A phenylalanine sits partway along one helix of the DUF3168 domain-containing protein from *Stakelama marina*, with a glycine one turn further on. Beside that helix lie a second helix, a strand and a loop. This is the surface in question for a 67-residue minibinder.

The target sequence: MSASVGQAGAPELRFPVDWETLTPLPYRDPPKITSQMTDFVGREILTGGCSRPTKVNGHRELRVDVAVLLSADAEIRATVPHAVHCPTVEQFTAGLVTTFARNNLKADPGAAAGWYRATVVYVWDN

The starting binder: MLSSMSIDGLMRFFLRIFQHIRKYLEKLEKKGNDKEAEKFFVRLNRLQIDFFDFLPDMIEEEEKKEQ

Predicted complex (target, then binder):
């Protein structure tokens, strides 16, 4: 019997870089991004020299992916934001995901432990 | 000093603290100190939740001053 030697460290802070294979975080109720959240991020982008939001047909958008490590009992063990070259926006988004997921994940018996992907999209009207 | 900070400044200050804690946790993980790292992750999650629960009250109070 061949054992795959996984990383022994918990919570496995080194995140695999293959974002496309991550299962989306299974929210029970999809979170809503408030104007206060969006306004803060917008101000951080302008003052922090961060990556500019993508212009999409009269709107601007910034997509921030957050990798979320769940234990078998659906508790969040770690969050790792995908870099957008704006550390405060990255950490802010990771914090939001933790709040959004609190008591808000679909309860499956034996839900798989592992890494999931949460995506937050900030939108500005122009 | 604190009285001169904007809400954005205060947010940035705490978010940088969270970033530093995460870097410390990465160092603990590299040393194989898994139980200690887990304790700090639990505390970090609690701190982030408490901070984000507190945030709406701070914004609401600032908006009243701007009337």
């Amino acid at each position: 019997m061949s054992a795959s030697v996984g990383q022994a460290g918990a919570p496995e802070l080194r995140f695999p870089v293959d974002w496309e294979t991550l299962t989306p975080l299974p929210y029970r109720d999809p979170p809503k991004i408030t104007s206060q959240m969006t306004d803060f991020v917008g101000r951080e982008i302008l003052t922090g020299g961060c990556s500019r939001p993508t212009k999409v047909n009269g709107h601007r958008e910034l997509r921030v992916d957050v990798a979320v490590l769940l234990s078998a009992d659906a508790e969040i063990r770690a969050t790792v934001p995908h870099a957008v070259h704006c550390p405060t926006v990255e950490q802010f988004t990771a914090g939001l995901v933790t709040t959004f997921a609190r008591n808000n994940l679909k309860a499956d018996p034996g839900a798989a432990a592992g890494w999931y992907r949460a995506t937050v999209v900030y939108v500005w009207d122009n | 000093m604190l009285s001169s900070m904007s809400i954005d400044g205060l947010m940035r200050f705490f978010l940088r603290i969270f970033q530093h804690i995460r870097k410390y946790l990465e160092k603990l993980e590299k040393k194989g100190n898994d139980k200690e790292a887990e304790k700090f992750f639990v505390r970090l999650n609690r701190l982030q939740i408490d901070f984000f629960d507190f945030l709406p009250d701070m914004i609401e109070e600032e908006e009243k001053k701007e009337q």

All structures and binding effects described here are computed, and none has been measured. The starting binder has no reliable predicted placement on the target. Each design makes replacements in the running best and is compared with it.

## Positions 15 and 48

What happens when the binder trades leucine and glutamine between its helices, with L15Q and Q48L? Neither original residue has contacts that can be assigned yet. The pair is computed to be unfavorable. The binder still finds no dependable position, so contacts offer no explanation.

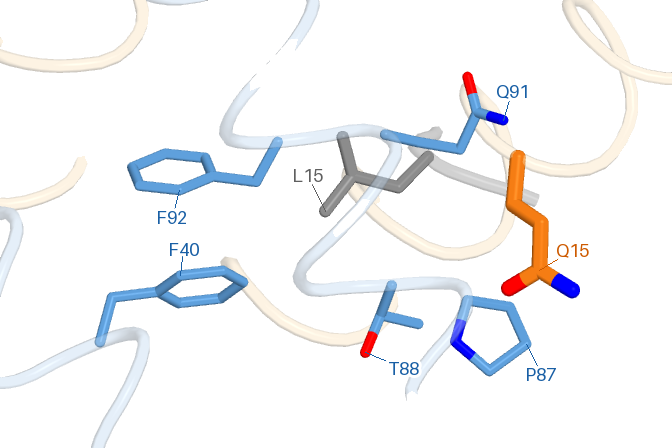
L15Q near target F40, T88, Q91 and F92, with the old side chain gray, the new one orange and target residues blue. In every panel, a dashed line is a polar contact in that particular model; some don't hold up in repeat predictions, and the text doesn't count them.

## Positions 1 and 26

How do M1G at the binder's tip and E26Y in its first helix fare? Again, the old residues have no known partners. This design is predicted to be advantageous and becomes the running best. The binder now settles into place, with Y26 against target V80 and G1 making no lasting contact. An aromatic ring plausibly suits valine better than glutamate does, though neither replacement is tested alone.

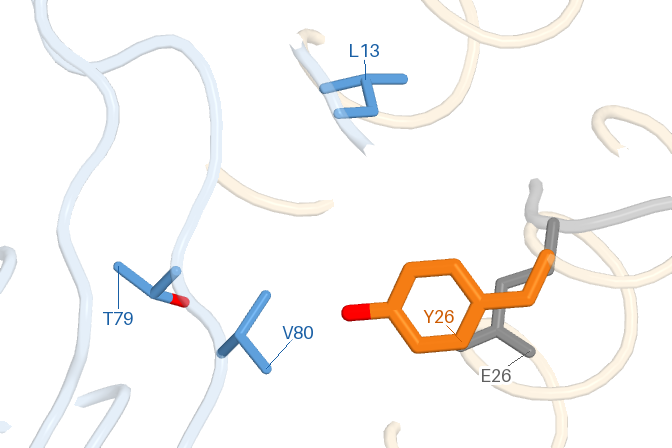
E26Y with target L13, T79 and V80.

## Positions 8 and 38

What do D8E and E38M do? Binder D8 rests against target F40 and forms a salt bridge with R43, while binder E38 pairs with target R77. The result is computed to be unfavorable, and the placement becomes uncertain. Methionine cannot keep a salt bridge, and the longer acid at position 8 may fit its partner less well.

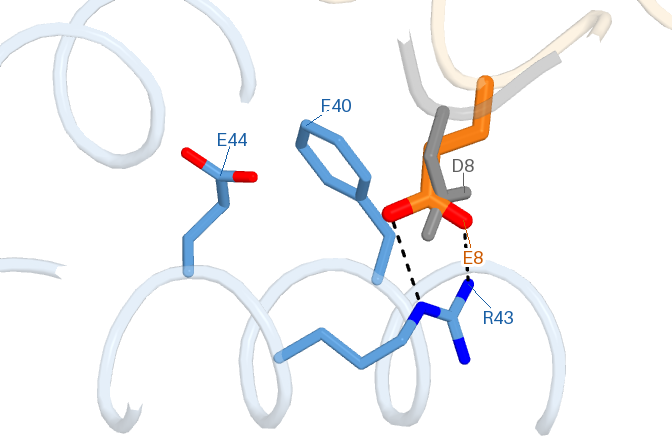
D8E with target F40, R43 and E44.

## Positions 19, 52 and 53

Can the binder take Q19R, F52M and D53Y together? Q19 touches target P87 and Q91, F52 lies against target F92, G95 and L96, and D53 pairs with target R102. The combination is predicted to be severely damaging, leaving no trustworthy binding arrangement. Losing an aromatic ring and a salt bridge at once could account for it.

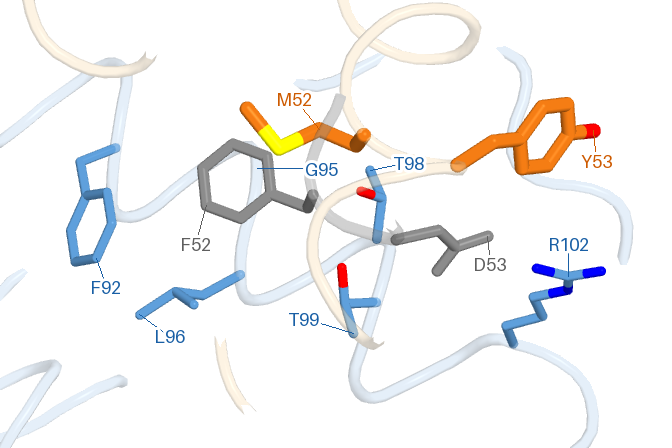
F52M and D53Y with target F92, G95, L96, T99 and R102.

## Positions 15, 34 and 45

What follows from L15A, D34S and N45T? Binder L15 contacts target F40, T88, Q91 and F92. D34 has no consistent partner, and N45 hydrogen-bonds to the backbone of target R77.

The set is predicted to be tolerated, with no real gain, and is not kept. The binder shifts: A15 reaches only target T88 and Q91, and T45 leans on target R77 and A78. New contacts elsewhere, including a hydrogen bond from binder Q48 to target T79, may offset the losses.

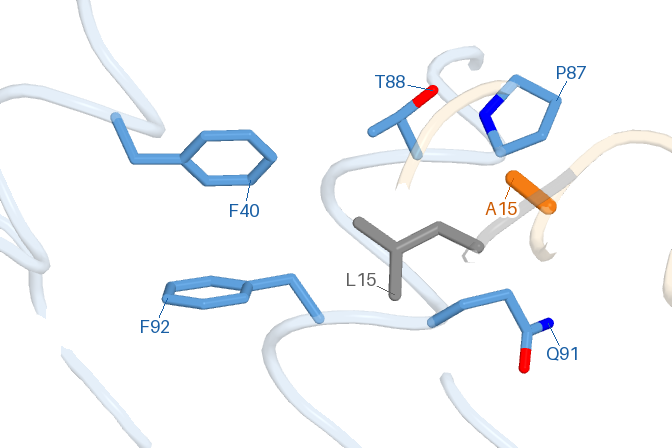
L15A with target F40, T88, Q91 and F92.

## Position 19

Does Q19Y alone matter? The glutamine lies against target P87 and Q91. The replacement is computed to be about neutral, and the running best stands. Tyrosine touches the same residues, so its ring appears to add little here.

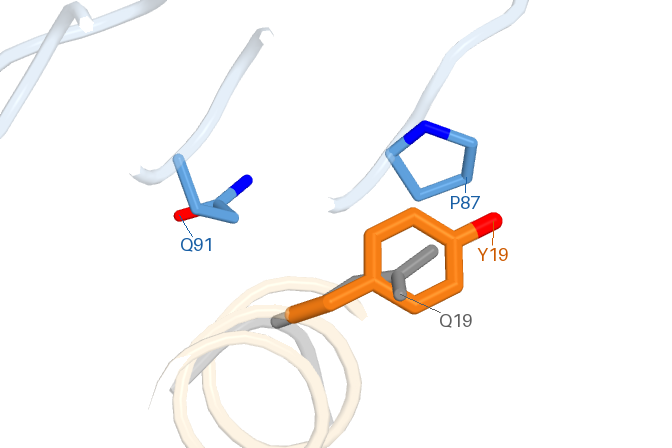
Q19Y with target P87 and Q91.

## Position 46

What about exchanging one positive residue for another, with R46K? Binder R46 sits close to target R102, which carries the same charge. The change is predicted to be advantageous and is carried forward. K46 has no persistent contact with the target, so the benefit probably comes from easing repulsion.

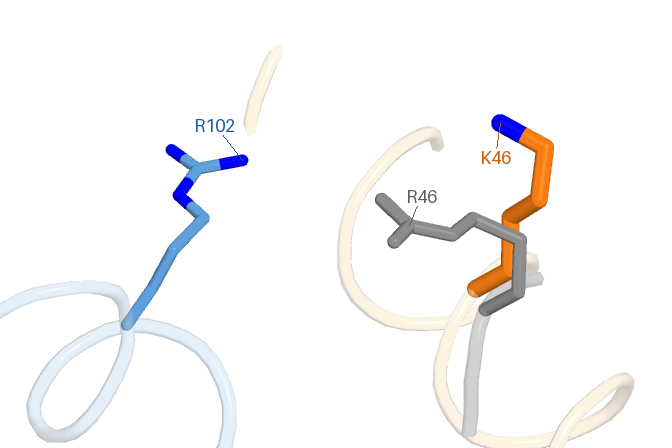
R46K with target R102.

## Position 38

How does the interface respond to E38R? The binder's glutamate forms a salt bridge with target R77. Reversing its charge is computed to be highly unfavorable, and the binder no longer has a clear position. An attraction has likely become a clash between like charges.

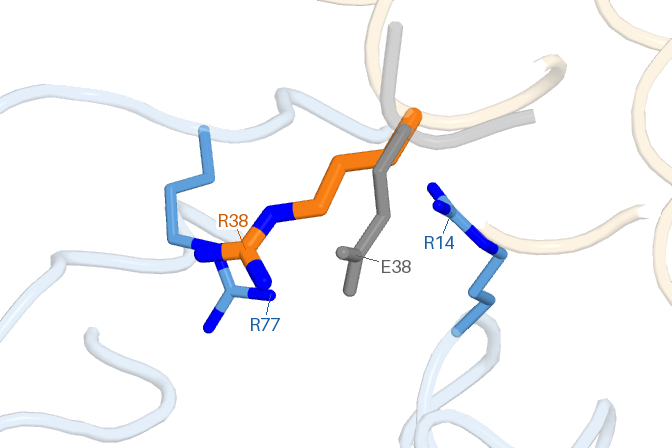
E38R, with the variant laid onto the earlier design's pose, beside target R14 and R77.

## Position 19 alongside K46

What does Q19Y do in a binder that carries K46? Q19 still touches target P87 and Q91. This time the replacement is predicted to be strongly damaging. Tyrosine keeps both partners, and the contacts do not explain the difference from its earlier neutral showing.

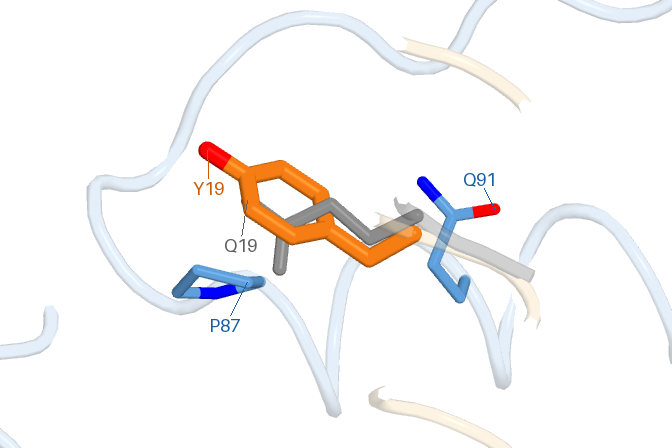
Q19Y beside target P87 and Q91.

## Positions 15, 34 and 53

How do L15A, D34E and D53Y combine? Binder L15 nestles among target F40, T88, Q91 and F92, D34 grazes target R14, and D53 pairs with target R102. The design is computed to be very unfavorable, with no settled placement. L15A appeared earlier in a tolerated set, whereas both designs containing D53Y fare badly. That casts suspicion on the lost salt bridge without isolating it.

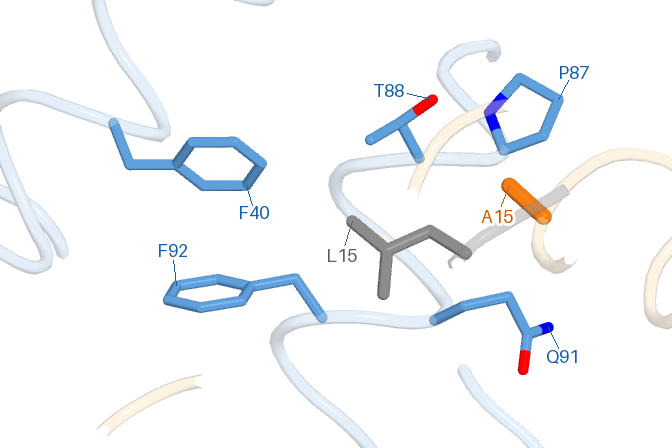
L15A among target F40, T88, Q91 and F92.

## Position 52

Can leucine stand in for phenylalanine, as in F52L? The binder's ring covers target F92, G95 and L96. The replacement is predicted to be severely damaging, and the binder loses its defined position. Glycine leaves room on the helix surface that a broad, flat ring probably fills better than leucine. Methionine's poor showing in the earlier combination fits this reading.

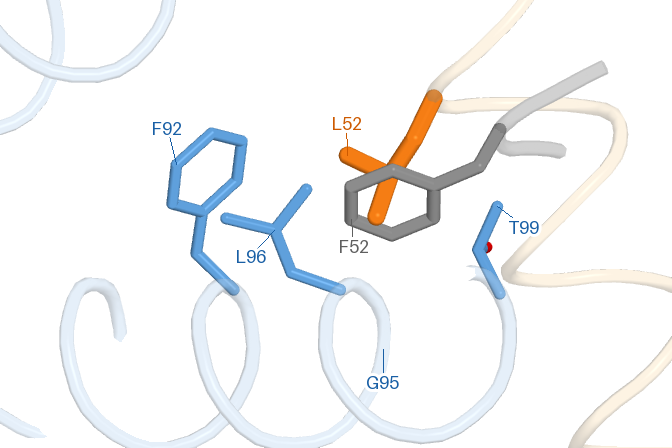
F52L with target F92, G95, L96 and T99.

## Positions 38 and 48

What comes of E38S with Q48Y? Binder E38 pairs with target R77, and Q48 lies over target G95. Together they are computed to be highly unfavorable. Y48 stays on G95 and adds a hydrogen bond to target Q91, but S38 has no partner and binder Y26 leaves target V80. The added bond apparently cannot repay those losses.

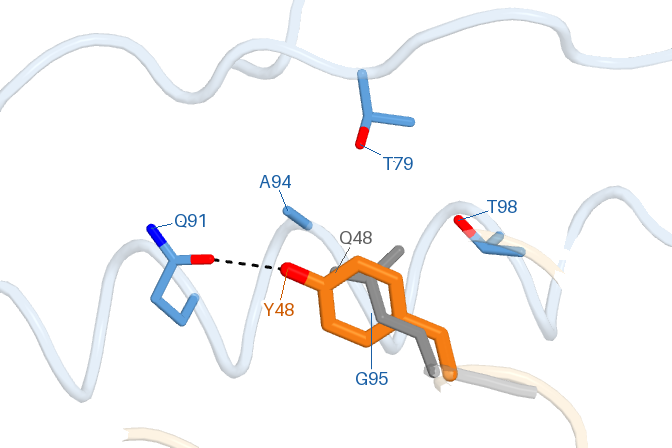
Q48Y with target T79, Q91, A94, G95 and T98.

## Positions 12 and 41

Where do R12N and F41I lead? Binder R12 forms a salt bridge with target E44, and F41 touches target A78. The pair is predicted to be strongly damaging. N12 keeps a hydrogen bond to E44, I41 contacts target L13 instead of A78, and binder Y26 and I49 lose target V80 and R102. A weakened charge pair and a smaller hydrophobic residue may both contribute.

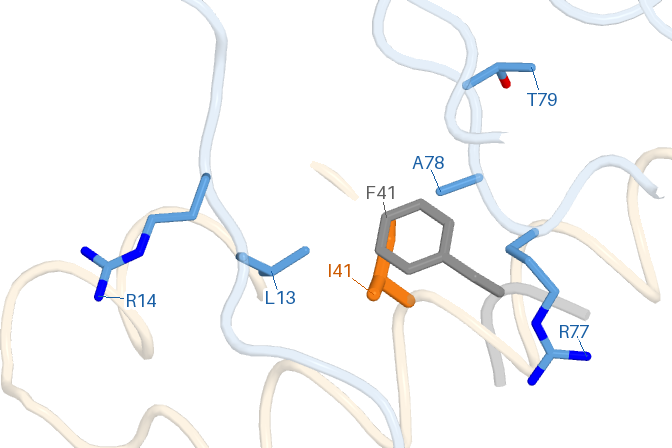
F41I with target L13, R14, R77, A78 and T79.

## Position 41

What if an acid replaces the ring, in F41E? Binder F41 rests on target A78. The change is computed to be very unfavorable. E41 gains a salt bridge with target R14, but binder R22 loses target T79 and P81, and Q19 loses target Q91. Reaching that arginine seems to cost the binder its hold on the strand.

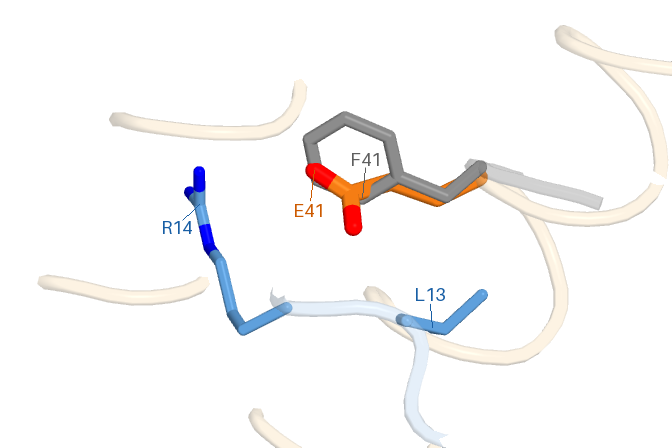
F41E, with the old binder laid onto the new pose, beside target L13 and R14.

## Positions 8, 29 and 34

What is the effect of D8P, E29Q and D34N? Binder D8 contacts target F40 and R43, E29 pairs with target R14, and D34 just brushes R14. The design is predicted to be severely damaging, and no reliable placement remains. All the replacements remove negative charge, and proline may also distort the first helix, so the blame cannot be assigned.

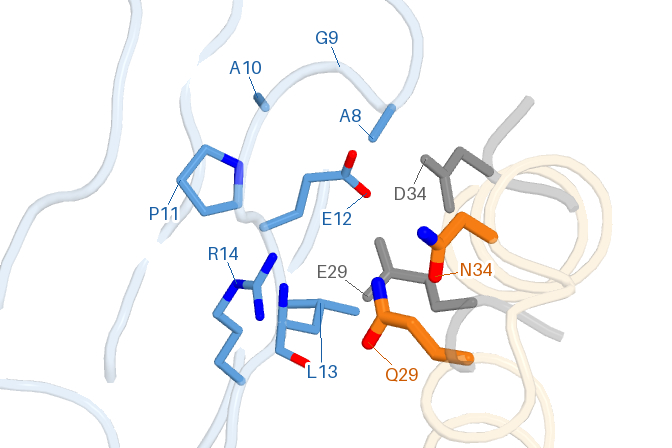
E29Q and D34N beside the target stretch from A8 to R14.

## Position 29

How does a small hydrophobic residue do here, with E29V? Binder E29 forms a salt bridge with target R14. The replacement is computed to be favorable and joins the running best. V29 settles against target L13 and F15, and binder E38 adds close contact with target R77. Covering the loop's greasy side chains appears to be worth more than this charge pair.

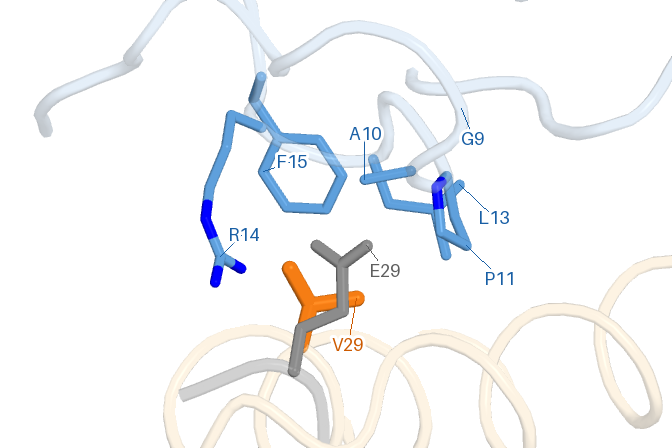
E29V with target P11, L13, R14 and F15.

## Positions 19, 41 and 48

What do Q19Y, F41W and Q48E do together? Binder Q19 touches target P87 and Q91, F41 touches target A78, and Q48 touches target G95. The combination is predicted to be advantageous, and all three are kept.

Y19 and E48 retain the old partners. W41 spreads across target L13, F15, A78, T79 and V80 and hydrogen-bonds to the T79 backbone, while binder N45 also bonds to T79. Tryptophan is the likeliest contributor, offering both a larger ring and a hydrogen-bond donor, but no design tests it alone.

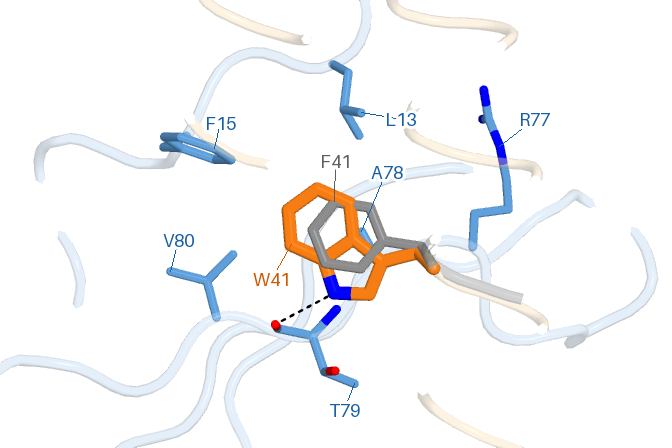
F41W with target L13, F15, A78, T79 and V80.

## Positions 38 and 63

How does this binder handle E38R with E63A? E38 contacts target L13 and pairs with R77, while E63 only skims target Q36. The pair is computed to be highly unfavorable. R38 finds a salt bridge with target E12 and A63 has no partner, but binder V29, D34 and W41 each lose a contact. As before, giving up the pairing with R77 is the probable cause.

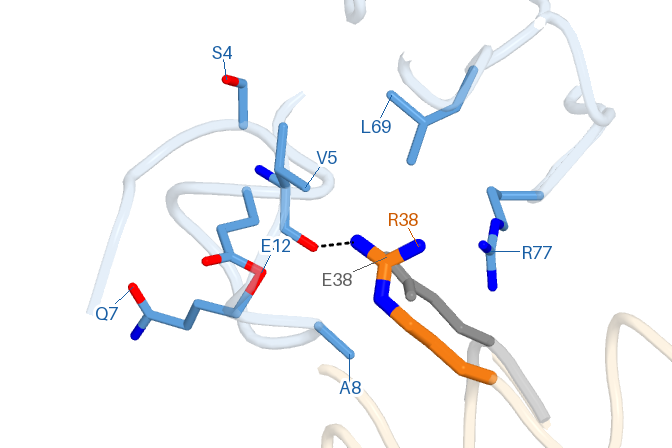
E38R with target E12, L69 and R77.

## What the target wants

The best design overall carries M1G, Q19Y, E26Y, E29V, F41W, R46K and Q48E. It is predicted to be far more favorable than the start, with a confidently modelled interface.

Its sequence: GLSSMSIDGLMRFFLRIFYHIRKYLYKLVKKGNDKEAEKFWVRLNKLEIDFFDFLPDMIEEEEKKEQ

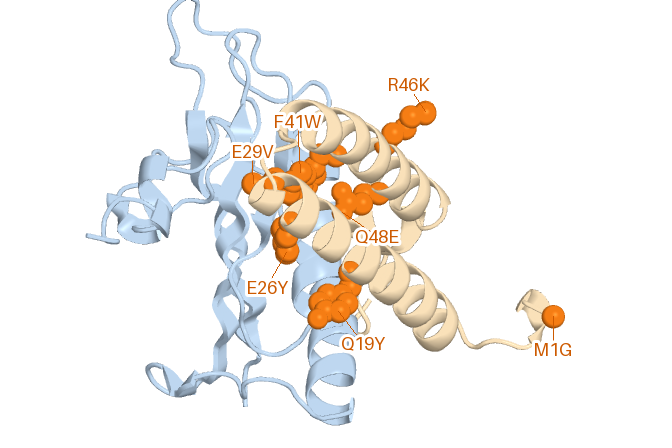
The final complex, with the target pale blue, the binder pale orange and side chains that differ from the start as orange spheres.

The predictions favor hydrophobic cover in two places. On the target's helices, binder F52 lies over F92, G95 and L96, where even leucine falls short, and binder M11 and L15 meet F40 and F92. At the target's loop and strand, binder Y26, V29 and W41 share the patch around L13, F15 and V80. Binder R22, W41 and N45 supply hydrogen bonds to target T79.

Around these patches, the predictions favor complementary charges: binder D8, E38 and D53 facing target R43, R77 and R102, and binder R12 facing target E44. The evidence is strongest for an acid at position 38, since the others change only in combinations. Tyrosine at position 19 depends on its context.

The predictions argue against arginine at binder positions 38 and 46, near the target's own arginines, and against giving up the rings at 41 and 52. A salt bridge is not automatically a gain: both positions 29 and 41 are computed to do better with hydrophobic packing than with an acid paired to target R14.